# A Helical Minibinder Against a Viral Ubiquitin-Like Domain

A surface assembled from strands, loops and a short stretch of helix poses a mixed chemical problem. A partner must cover nonpolar side chains without crowding them, while accommodating charges and backbone groups that would otherwise be satisfied by water. The target here, a ubiquitin-like domain-containing protein from Megamimivirinae, presented such a surface to a 94-residue minibinder.

Target sequence: MERGVDVVIVTKAKQVDFYFDNKTRVHELKQKIMSLSWIYPHEQKLGVVSDNRPPFIISPYFSNITIEEAGIRRGDRIYVVRR

Starting binder sequence: SRREVRREVVAEIVAIARKYGVTLSDDEQAGMRQVLKKLGGRAREFLRRFRAEIDAAIAANPSMSRDQRRALIFQTFNRLIEQMAGEAFDELYQ

Folding the sequences together gives this model.
């Protein structure tokens, strides 16, 4: 059983491979993305692109659920757009 | 009113979660009520689909842990909202 997942954070400027523990909460993910992109968490719109399923948007309404609960899987690409 | 329906639907979602040992916080319940606004008059249709999917998924894997059941609830909720509300992923690329 894996404790976490490798994902690719995709911003306008760059793509960064990053490992997150499965218990990482959505708000913690957004804090890391802010450190990489300088986009404030409340301005972030996060899209998840996965193999074998339709892409989806991480809900802005459940900031305290884990990335596992949000549906993020190993190898996902997380696209960051400023809203 | 649609507001009353949304509150009733969230109460039923709380009951479904509790049936499977999952407690939803007040903040999570409020978030669900806000998200359900995207469905307009289709919140009861959402509840029907949500209940069916959760019940079937747990019946197919009854050994799910409480943590896995909680993840299933949020993943199913969010996926069905996107399907029924018609949100386009392409908005991320402008």
């Amino acid at each position: 059983m894996e404790r976490g997942v490798d994902v690719v954070i995709v911003t306008k400027a760059k793509q960064v491979d990053f490992y997150f523990d499965n218990k990482t909460r959505v708000h913690e993910l957004k804090q890391k993305i802010m450190s990489l992109s300088w986009i404030y968490p409340h301005e972030q719109k996060l899209g998840v692109v996965s193999d074998n399923r339709p892409p989806f948007i991480i809900s802005p309404y459940f900031s305290n659920i884990t990335i596992e609960e949000a549906g993020i899987r190993r190898g996902d690409r997380i696209y960051v757009v400023r809203r | 009113s649609r507001r009353e329906v949304r509150r009733e639907v969230v109460a039923e979602i709380v009951a479904i979660a509790r049936k499977y040992g999952v407690t939803l916080s007040d903040d999570e319940q409020a978030g669900m009520r806000q998200v359900l606004k995207k469905l307009g008059g289709r919140a009861r249709e959402f509840l029907r689909r949500f209940r069916a999917e959760i019940d079937a998924a747990i019946a197919a894997n009854p050994s799910m842990s409480r943590d896995q059941r909680r993840a299933l609830i949020f993943q199913t909720f969010n996926r069905l909202i996107e399907q029924m509300a018609g949100e386009a992923f392409d908005e991320l690329y402008q």

In the starting model, binder helix 2 lay against the target's loop residues Tyr61 and Phe62. Helix 4 ran from the target's acidic Glu68 and Glu69 past Phe62 to Ile57, and helix 5 covered the target strands bearing Lys45, Gly47, Tyr79 and Val81. All structures and binding outcomes described here were computed, not measured.

## 1. Ala71His

Ala71His, in helix 4, ranked far lower than the starting design. The alanine's methyl group had rested against target Glu69, whereas the histidine variant could not be placed reliably on the target. An imidazole ring was probably too large for so close an approach.

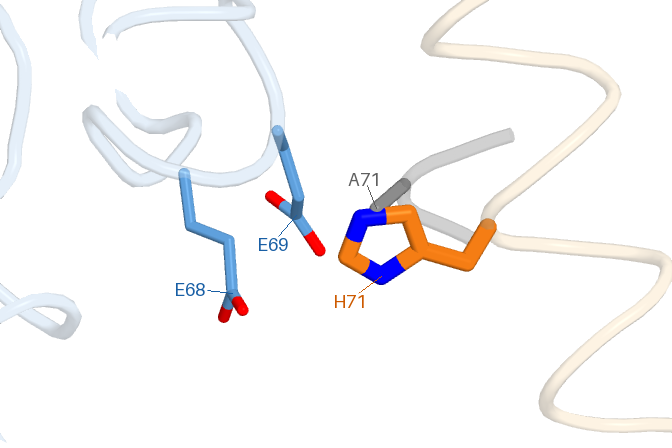
Ala71His is shown beside target Glu68 and Glu69, with the old side chain in gray, the new one in orange and target residues in blue. In every panel, a dashed line is a polar contact in that particular model; a bond that most other predictions lack is treated as absent in the text.

## 2. Phe74Tyr and Leu92Thr

When Phe74Tyr and Leu92Thr were made together, predicted affinity fell sharply. Binder Phe74 had packed against target Phe62 and Ile65, and binder Leu92 against target Lys45 and Val81. The variant gave no dependable complex. Both changes put a hydroxyl group into a largely nonpolar contact, so either or both could have been responsible.

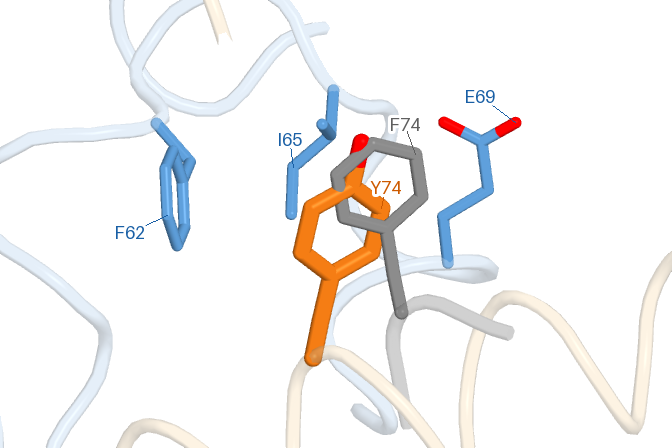
Phe74Tyr is shown with target Phe62, Ile65 and Glu69.

## 3. Glu28Lys

The charge reversal Glu28Lys, in helix 2, was predicted to be very harmful. The glutamate had only grazed target Phe62 and Ile65, yet with lysine the binder's placement became uncertain. Such slight contacts did not explain so large a loss.

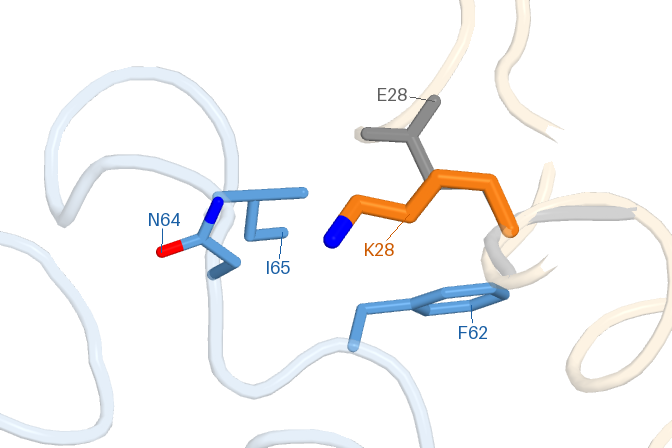
Glu28Lys is shown near target Phe62, Asn64 and Ile65, with the variant laid onto the earlier design's pose.

## 4. Val35Leu

Val35Leu, also in helix 2, was predicted to boost binding greatly. Valine had packed against target Tyr61 alone, while the longer leucine reached both Tyr61 and Phe62, presumably burying more of that aromatic pair.

Elsewhere, binder Asn78 gained a hydrogen bond to the backbone of target Ile57, and binder Leu92 exchanged its contact with target Lys45 for one with Tyr79. This variant became the best design so far.

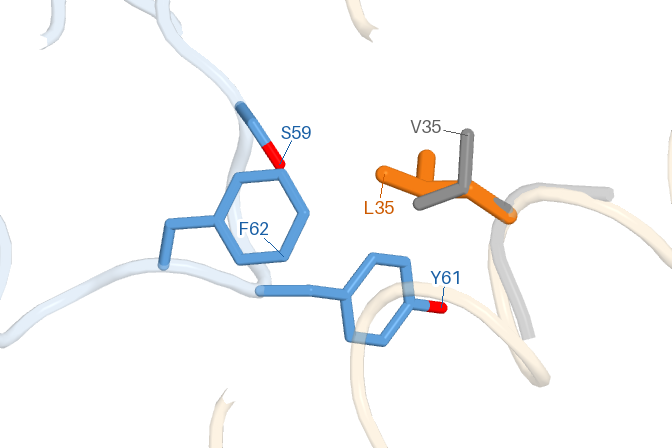
Val35Leu is shown with target Ser59, Tyr61 and Phe62.

## 5. Glu82Val

Glu82Val, in helix 4, was inferior by the score to the Leu35 design. The glutamate had lain against target Phe56 and hydrogen-bonded to the backbone of Ile57. Valine, with a short side chain incapable of hydrogen bonding, made no lasting contact, and binder Leu92 also lost target Tyr79. The position appeared to need reach, a polar tip or both.

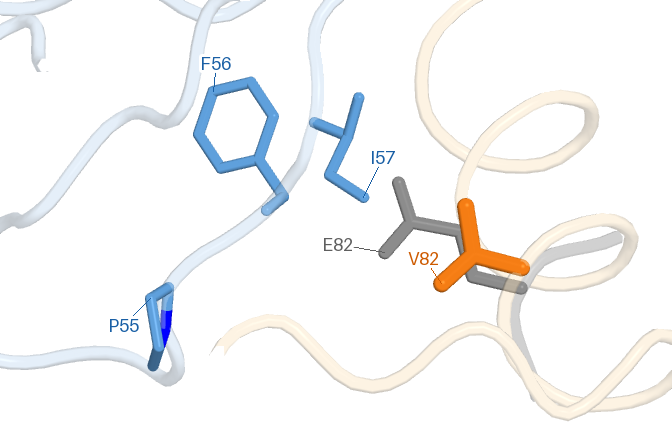
Glu82Val is shown with target Pro55, Phe56 and Ile57.

## 6. Glu28Tyr

The Glu28Tyr variant ranked far below the best design so far. In place of a complex in which glutamate brushed target Phe62 and Ile65, there was no credible binding geometry. Since a cation and an aromatic ring had fared alike, the negative charge or smaller size of glutamate may have mattered, although the contacts did not show why.

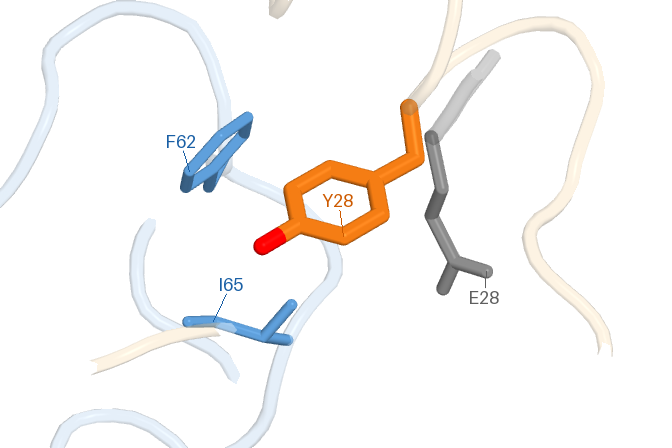
Glu28Tyr is shown with target Phe62 and Ile65.

## 7. Gln75Asn

Gln75Asn, in helix 4, was predicted to diminish binding severely. Glutamine had formed a hydrogen bond to the backbone of target Glu68 and packed against Gly71. Asparagine offered the same amide on a stalk shorter by one methylene, and no trustworthy complex resulted. Backbone groups have little freedom to move toward a partner, so the amide plausibly fell short.

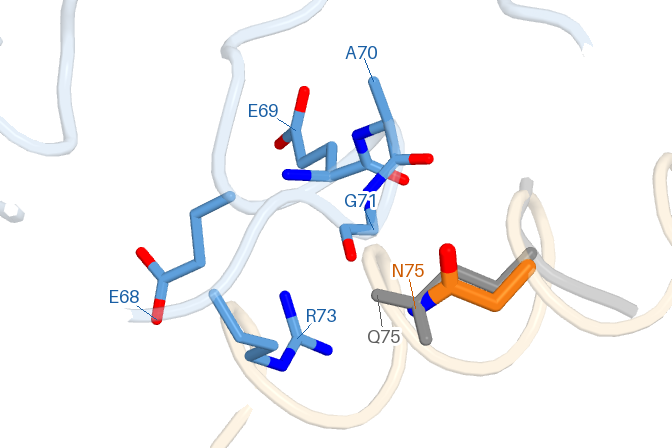
Gln75Asn is shown with target Glu68, Glu69, Ala70, Gly71 and Arg73.

## 8. Asn78Gln

With Asn78Gln, one turn further along helix 4, predicted affinity dropped steeply. Asparagine had hydrogen-bonded to the backbone of target Ile57. The longer glutamine bonded instead to the backbone of target Ser59 and packed against Ser59 and Phe62. The new contacts apparently could not replace the old one, suggesting that the placement of the amide mattered more than added packing.

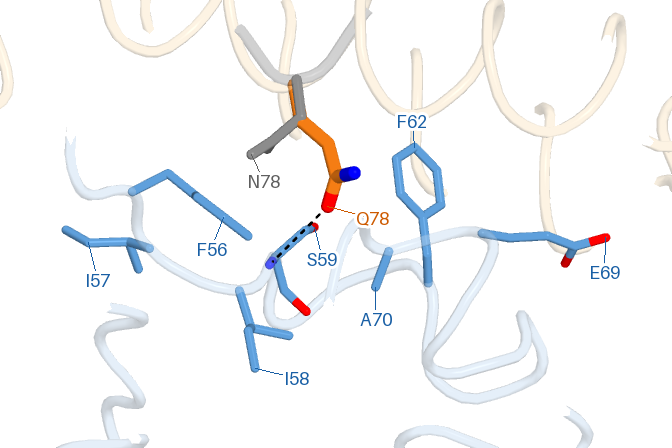
Asn78Gln is shown among target residues including Ile57, Ser59 and Phe62.

## 9. Phe89Leu

Phe89Leu, in helix 5, was far inferior by the score. In the best design so far the ring lay against target Ile57. Leucine met target Pro55 instead, and binder Leu92 lost its contact with target Tyr79. Hydrophobicity alone seemed insufficient here, perhaps because a broad, flat ring helped to seat the helix.

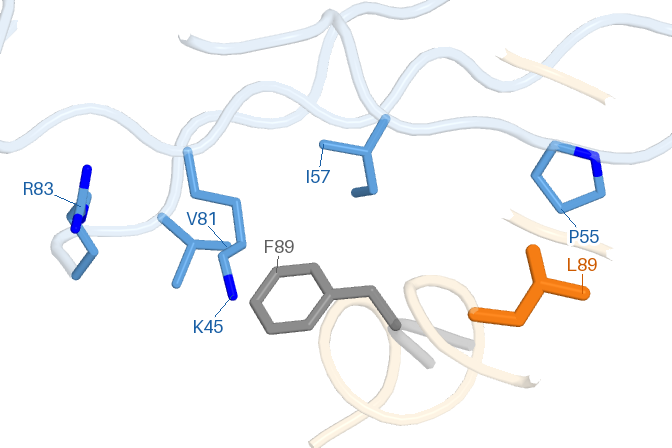
Phe89Leu is shown with target Lys45, Pro55, Ile57, Val81 and Arg83.

## 10. Ala88Thr

Ala88Thr, in the loop before helix 5, was predicted to be helpful and was carried forward with Leu35. Alanine had made no consistent contact, and threonine only skimmed target Ile57. Binder Gln75 gained a hydrogen bond to the backbone of target Glu69, while binder Phe89 and Leu92 lost their packing against target Ile57 and Tyr79, respectively. The loop may have adjusted how the helices sat, but these mixed shifts gave no clear explanation.

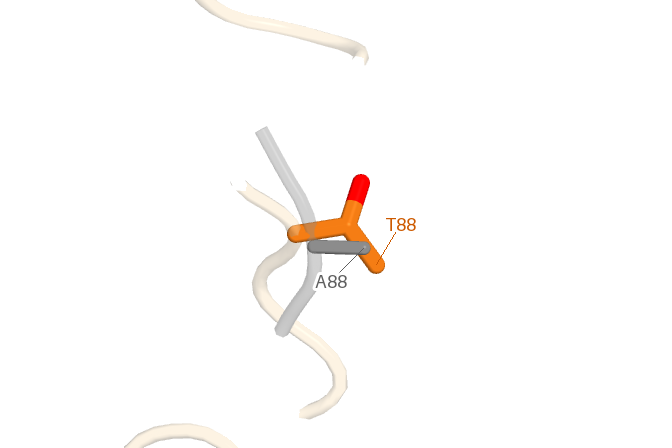
Ala88Thr is shown with no target residue close enough to be drawn.

## 11. Leu92Trp

Predicted affinity rose with Leu92Trp, in helix 5. Leucine had by this stage kept only a glancing contact with target Val81. Tryptophan spread across target Lys45, Leu46, Gly47, Ile57 and Val81, and a backbone hydrogen bond linked it to Lys45.

A glycine leaves room on the face of a strand, and the large indole probably covered surface around target Gly47 that leucine could not reach. The change was kept.

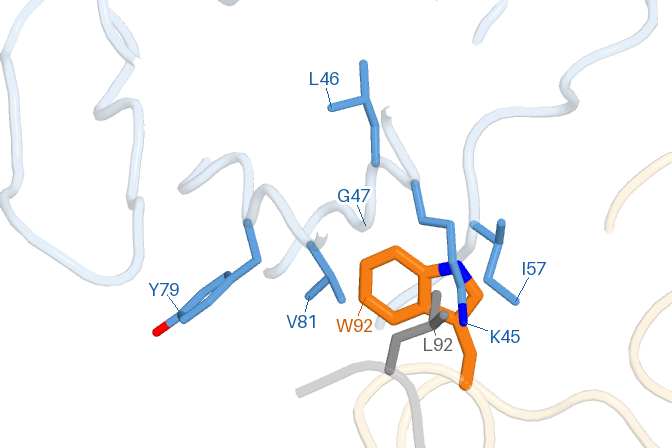
Leu92Trp is shown with target Lys45, Leu46, Gly47, Ile57, Tyr79 and Val81.

## 12. Gly31Asn and Glu82Phe

The combination of Gly31Asn and Glu82Phe ranked far lower than the Trp92 design. In helix 2, glycine had scarcely met target Tyr61 and Phe62, whereas asparagine packed against both and hydrogen-bonded to the Tyr61 backbone. At binder position 82, phenylalanine lay against target Ile57 and Ser59 but gave up the Phe56 contact and the bond to the Ile57 backbone.

Loss of that bond was a plausible cause, as with Glu82Val. Crowding at position 31 was also possible, and this variant could not separate the two.

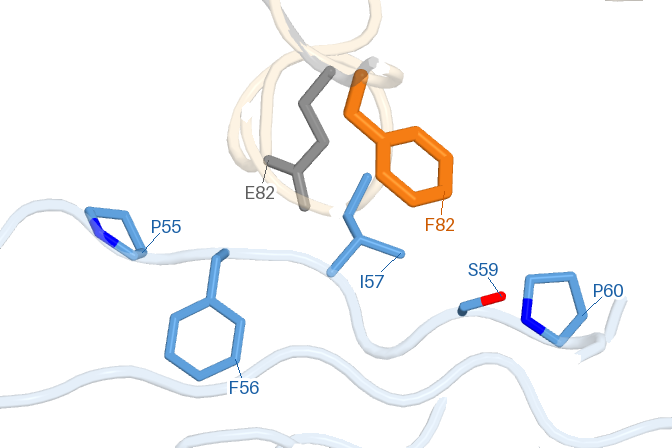
Glu82Phe is shown with target Pro55, Phe56, Ile57, Ser59 and Pro60.

## 13. Leu35Arg

Leu35Arg was predicted to be harmful. Arginine still packed against target Tyr61 but no longer against Phe62, and binder Gln75 lost a contact with target Ala70. Valine had likewise engaged only Tyr61, which supported the inference that leucine's advantage lay in covering both rings with a nonpolar side chain.

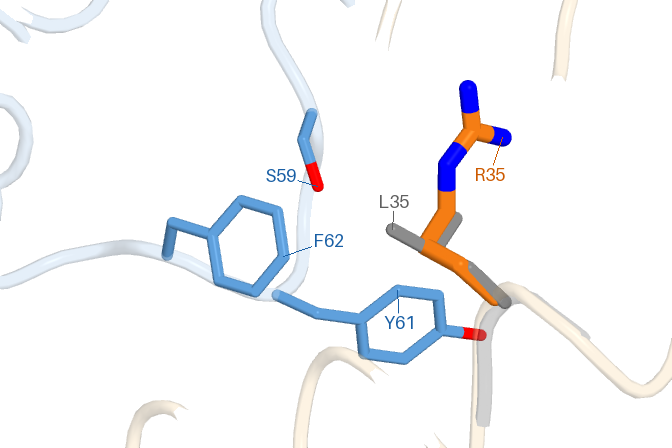
Leu35Arg is shown with target Ser59, Tyr61 and Phe62.

## 14. Gln75His and Tyr93Ile

Together, Gln75His and Tyr93Ile were predicted to diminish binding greatly. Glutamine had bonded to the backbone of target Glu68 and Glu69 and packed against Ala70 and Gly71, while histidine made only faint contacts in that region. In helix 5, tyrosine had covered target Tyr79 and Val81, and isoleucine held on to neither.

Binder Asn78 also traded its bond to the target Ile57 backbone for packing against Phe62. With both ends of the interface disturbed, the loss could not be assigned to either change.

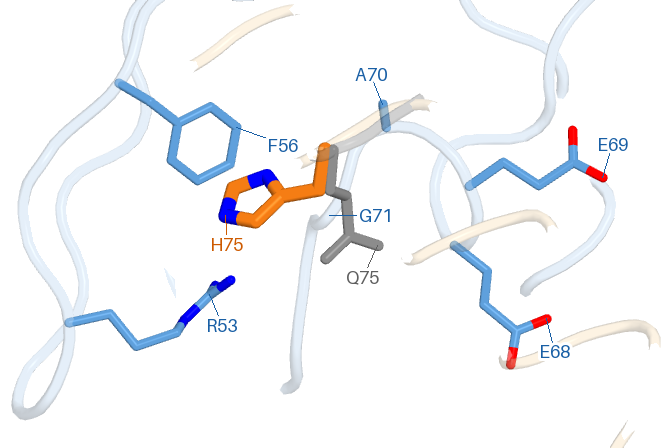
Gln75His is shown with target Arg53, Phe56, Glu68, Glu69, Ala70 and Gly71.

## 15. Phe74Arg and Tyr93Phe

A variant carrying Phe74Arg and Tyr93Phe was much inferior by the score. Binder Phe74 had rested on target Phe62 and Ile65, and binder Tyr93 on target Tyr79 and Val81, but the new sequence gave no well-defined complex. Placing a charge in a nonpolar patch seemed a likelier cause than removing a hydroxyl from a ring, though neither change was tested alone.

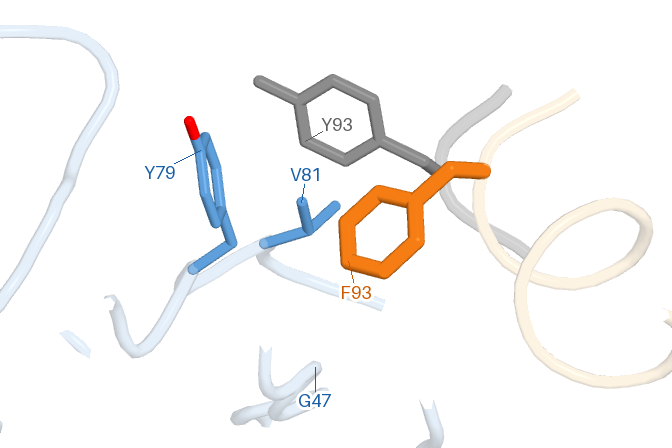
Tyr93Phe is shown with target Gly47, Tyr79 and Val81.

## 16. Asp67Tyr

Asp67Tyr, in helix 4, was predicted to be harmless, ranking about level with the best design so far. The aspartate, which formed a salt bridge with target Lys23 in the starting model, by now hardly reached it. Tyrosine packed against target Glu68 and hydrogen-bonded to it. Such contacts at the rim, where water competes, may have been worth little, and the change was not kept.

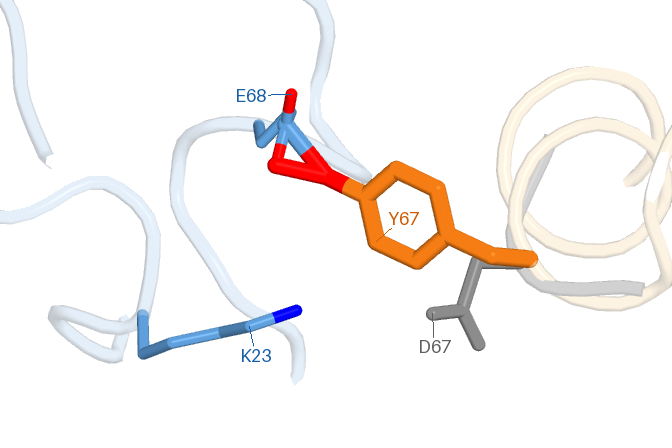
Asp67Tyr is shown with target Lys23 and Glu68.

## 17. Glu82Gln and Glu91Asp

Glu82Gln together with Glu91Asp ranked higher, and both changes were carried forward. Glutamine preserved the packing and backbone hydrogen bond with target Ile57, though not the Phe56 contact. Binder position 91, in helix 5, had no stable contact before or after. Binder Trp92 gained target Tyr79, and binder Gln75 lost target Ala70.

Unlike valine and phenylalanine, glutamine could keep the hydrogen bond, and a neutral amide generally costs less to remove from water than a carboxylate. That was a reasonable explanation, but a contribution from Glu91Asp could not be excluded.

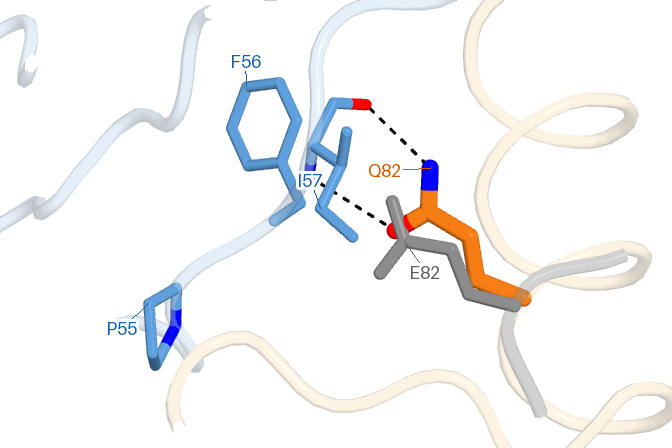
Glu82Gln is shown with target Pro55, Phe56 and Ile57.

## 18. Asp27Glu

Asp27Glu, in helix 2, left predicted affinity essentially unchanged. Aspartate had just reached target Asn64, and the longer glutamate formed a hydrogen bond with it. The bond probably did little more than replace one to water, and the change was not adopted.

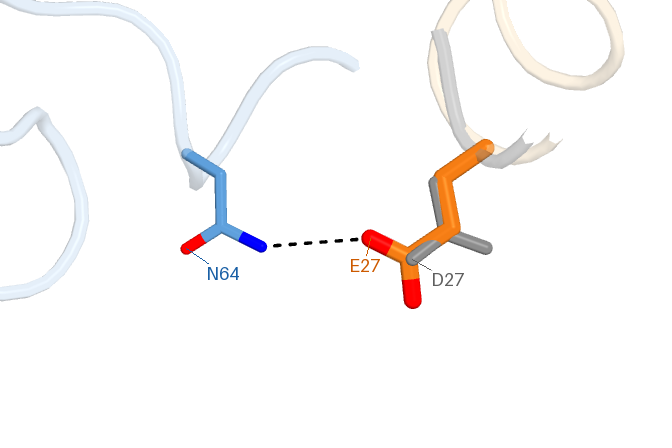
Asp27Glu is shown with target Asn64.

## The Final Design and What the Target Wanted

Variant 17 was the best overall and ranked far higher than the start, with a confidently predicted interface. It carried Val35Leu, Glu82Gln, Ala88Thr, Glu91Asp and Leu92Trp.

Final binder sequence: SRREVRREVVAEIVAIARKYGVTLSDDEQAGMRQLLKKLGGRAREFLRRFRAEIDAAIAANPSMSRDQRRALIFQTFNRLIQQMAGETFDDWYQ

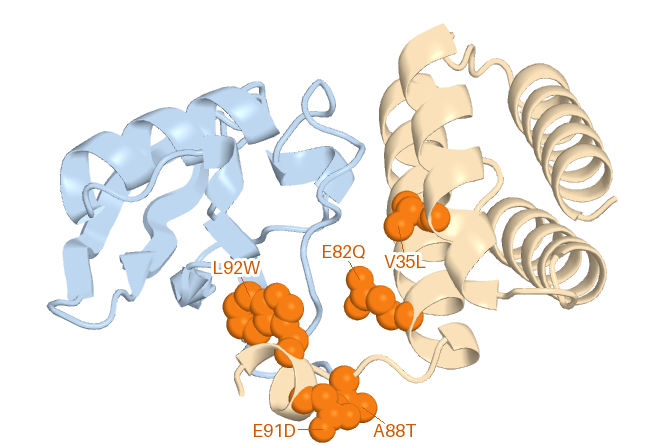
The whole final complex is shown with the target in pale blue, the binder in pale orange and the side chains that differ from the start as orange spheres.

The predictions favored nonpolar cover for the target's Tyr61, Phe62 and Ile65. Leucine at binder position 35 spanned both rings and outranked valine and arginine. Binder Met32, Gln34, Phe74 and Phe77 completed the patch, although the evidence against a more polar residue at 74 came only from paired changes.

Over the target's strands, the predictions favored large aromatic side chains. Phenylalanine at binder position 89 and tryptophan at 92 each outranked leucine. Tyr93 lay beside them, but its contribution was never isolated.

Along the target's exposed backbone, the preference was for polar side chains of matching length: glutamine at binder position 75 for target Glu68, and asparagine at 78 with glutamine or glutamate at 82 for target Ile57. Binder Arg70 supplied a salt bridge to target Glu69, with the small Ala71 packed alongside. Glutamate at 28 and threonine at 88 were also favored, for reasons the contacts left unclear.

The changes to avoid, by these predictions, were added bulk at 71, a shorter amide at 75, a longer amide at 78, a nonpolar side chain at 82, and lysine or tyrosine at 28. New hydrogen bonds at the rim, from positions 27 and 67, brought no evident gain in predicted binding.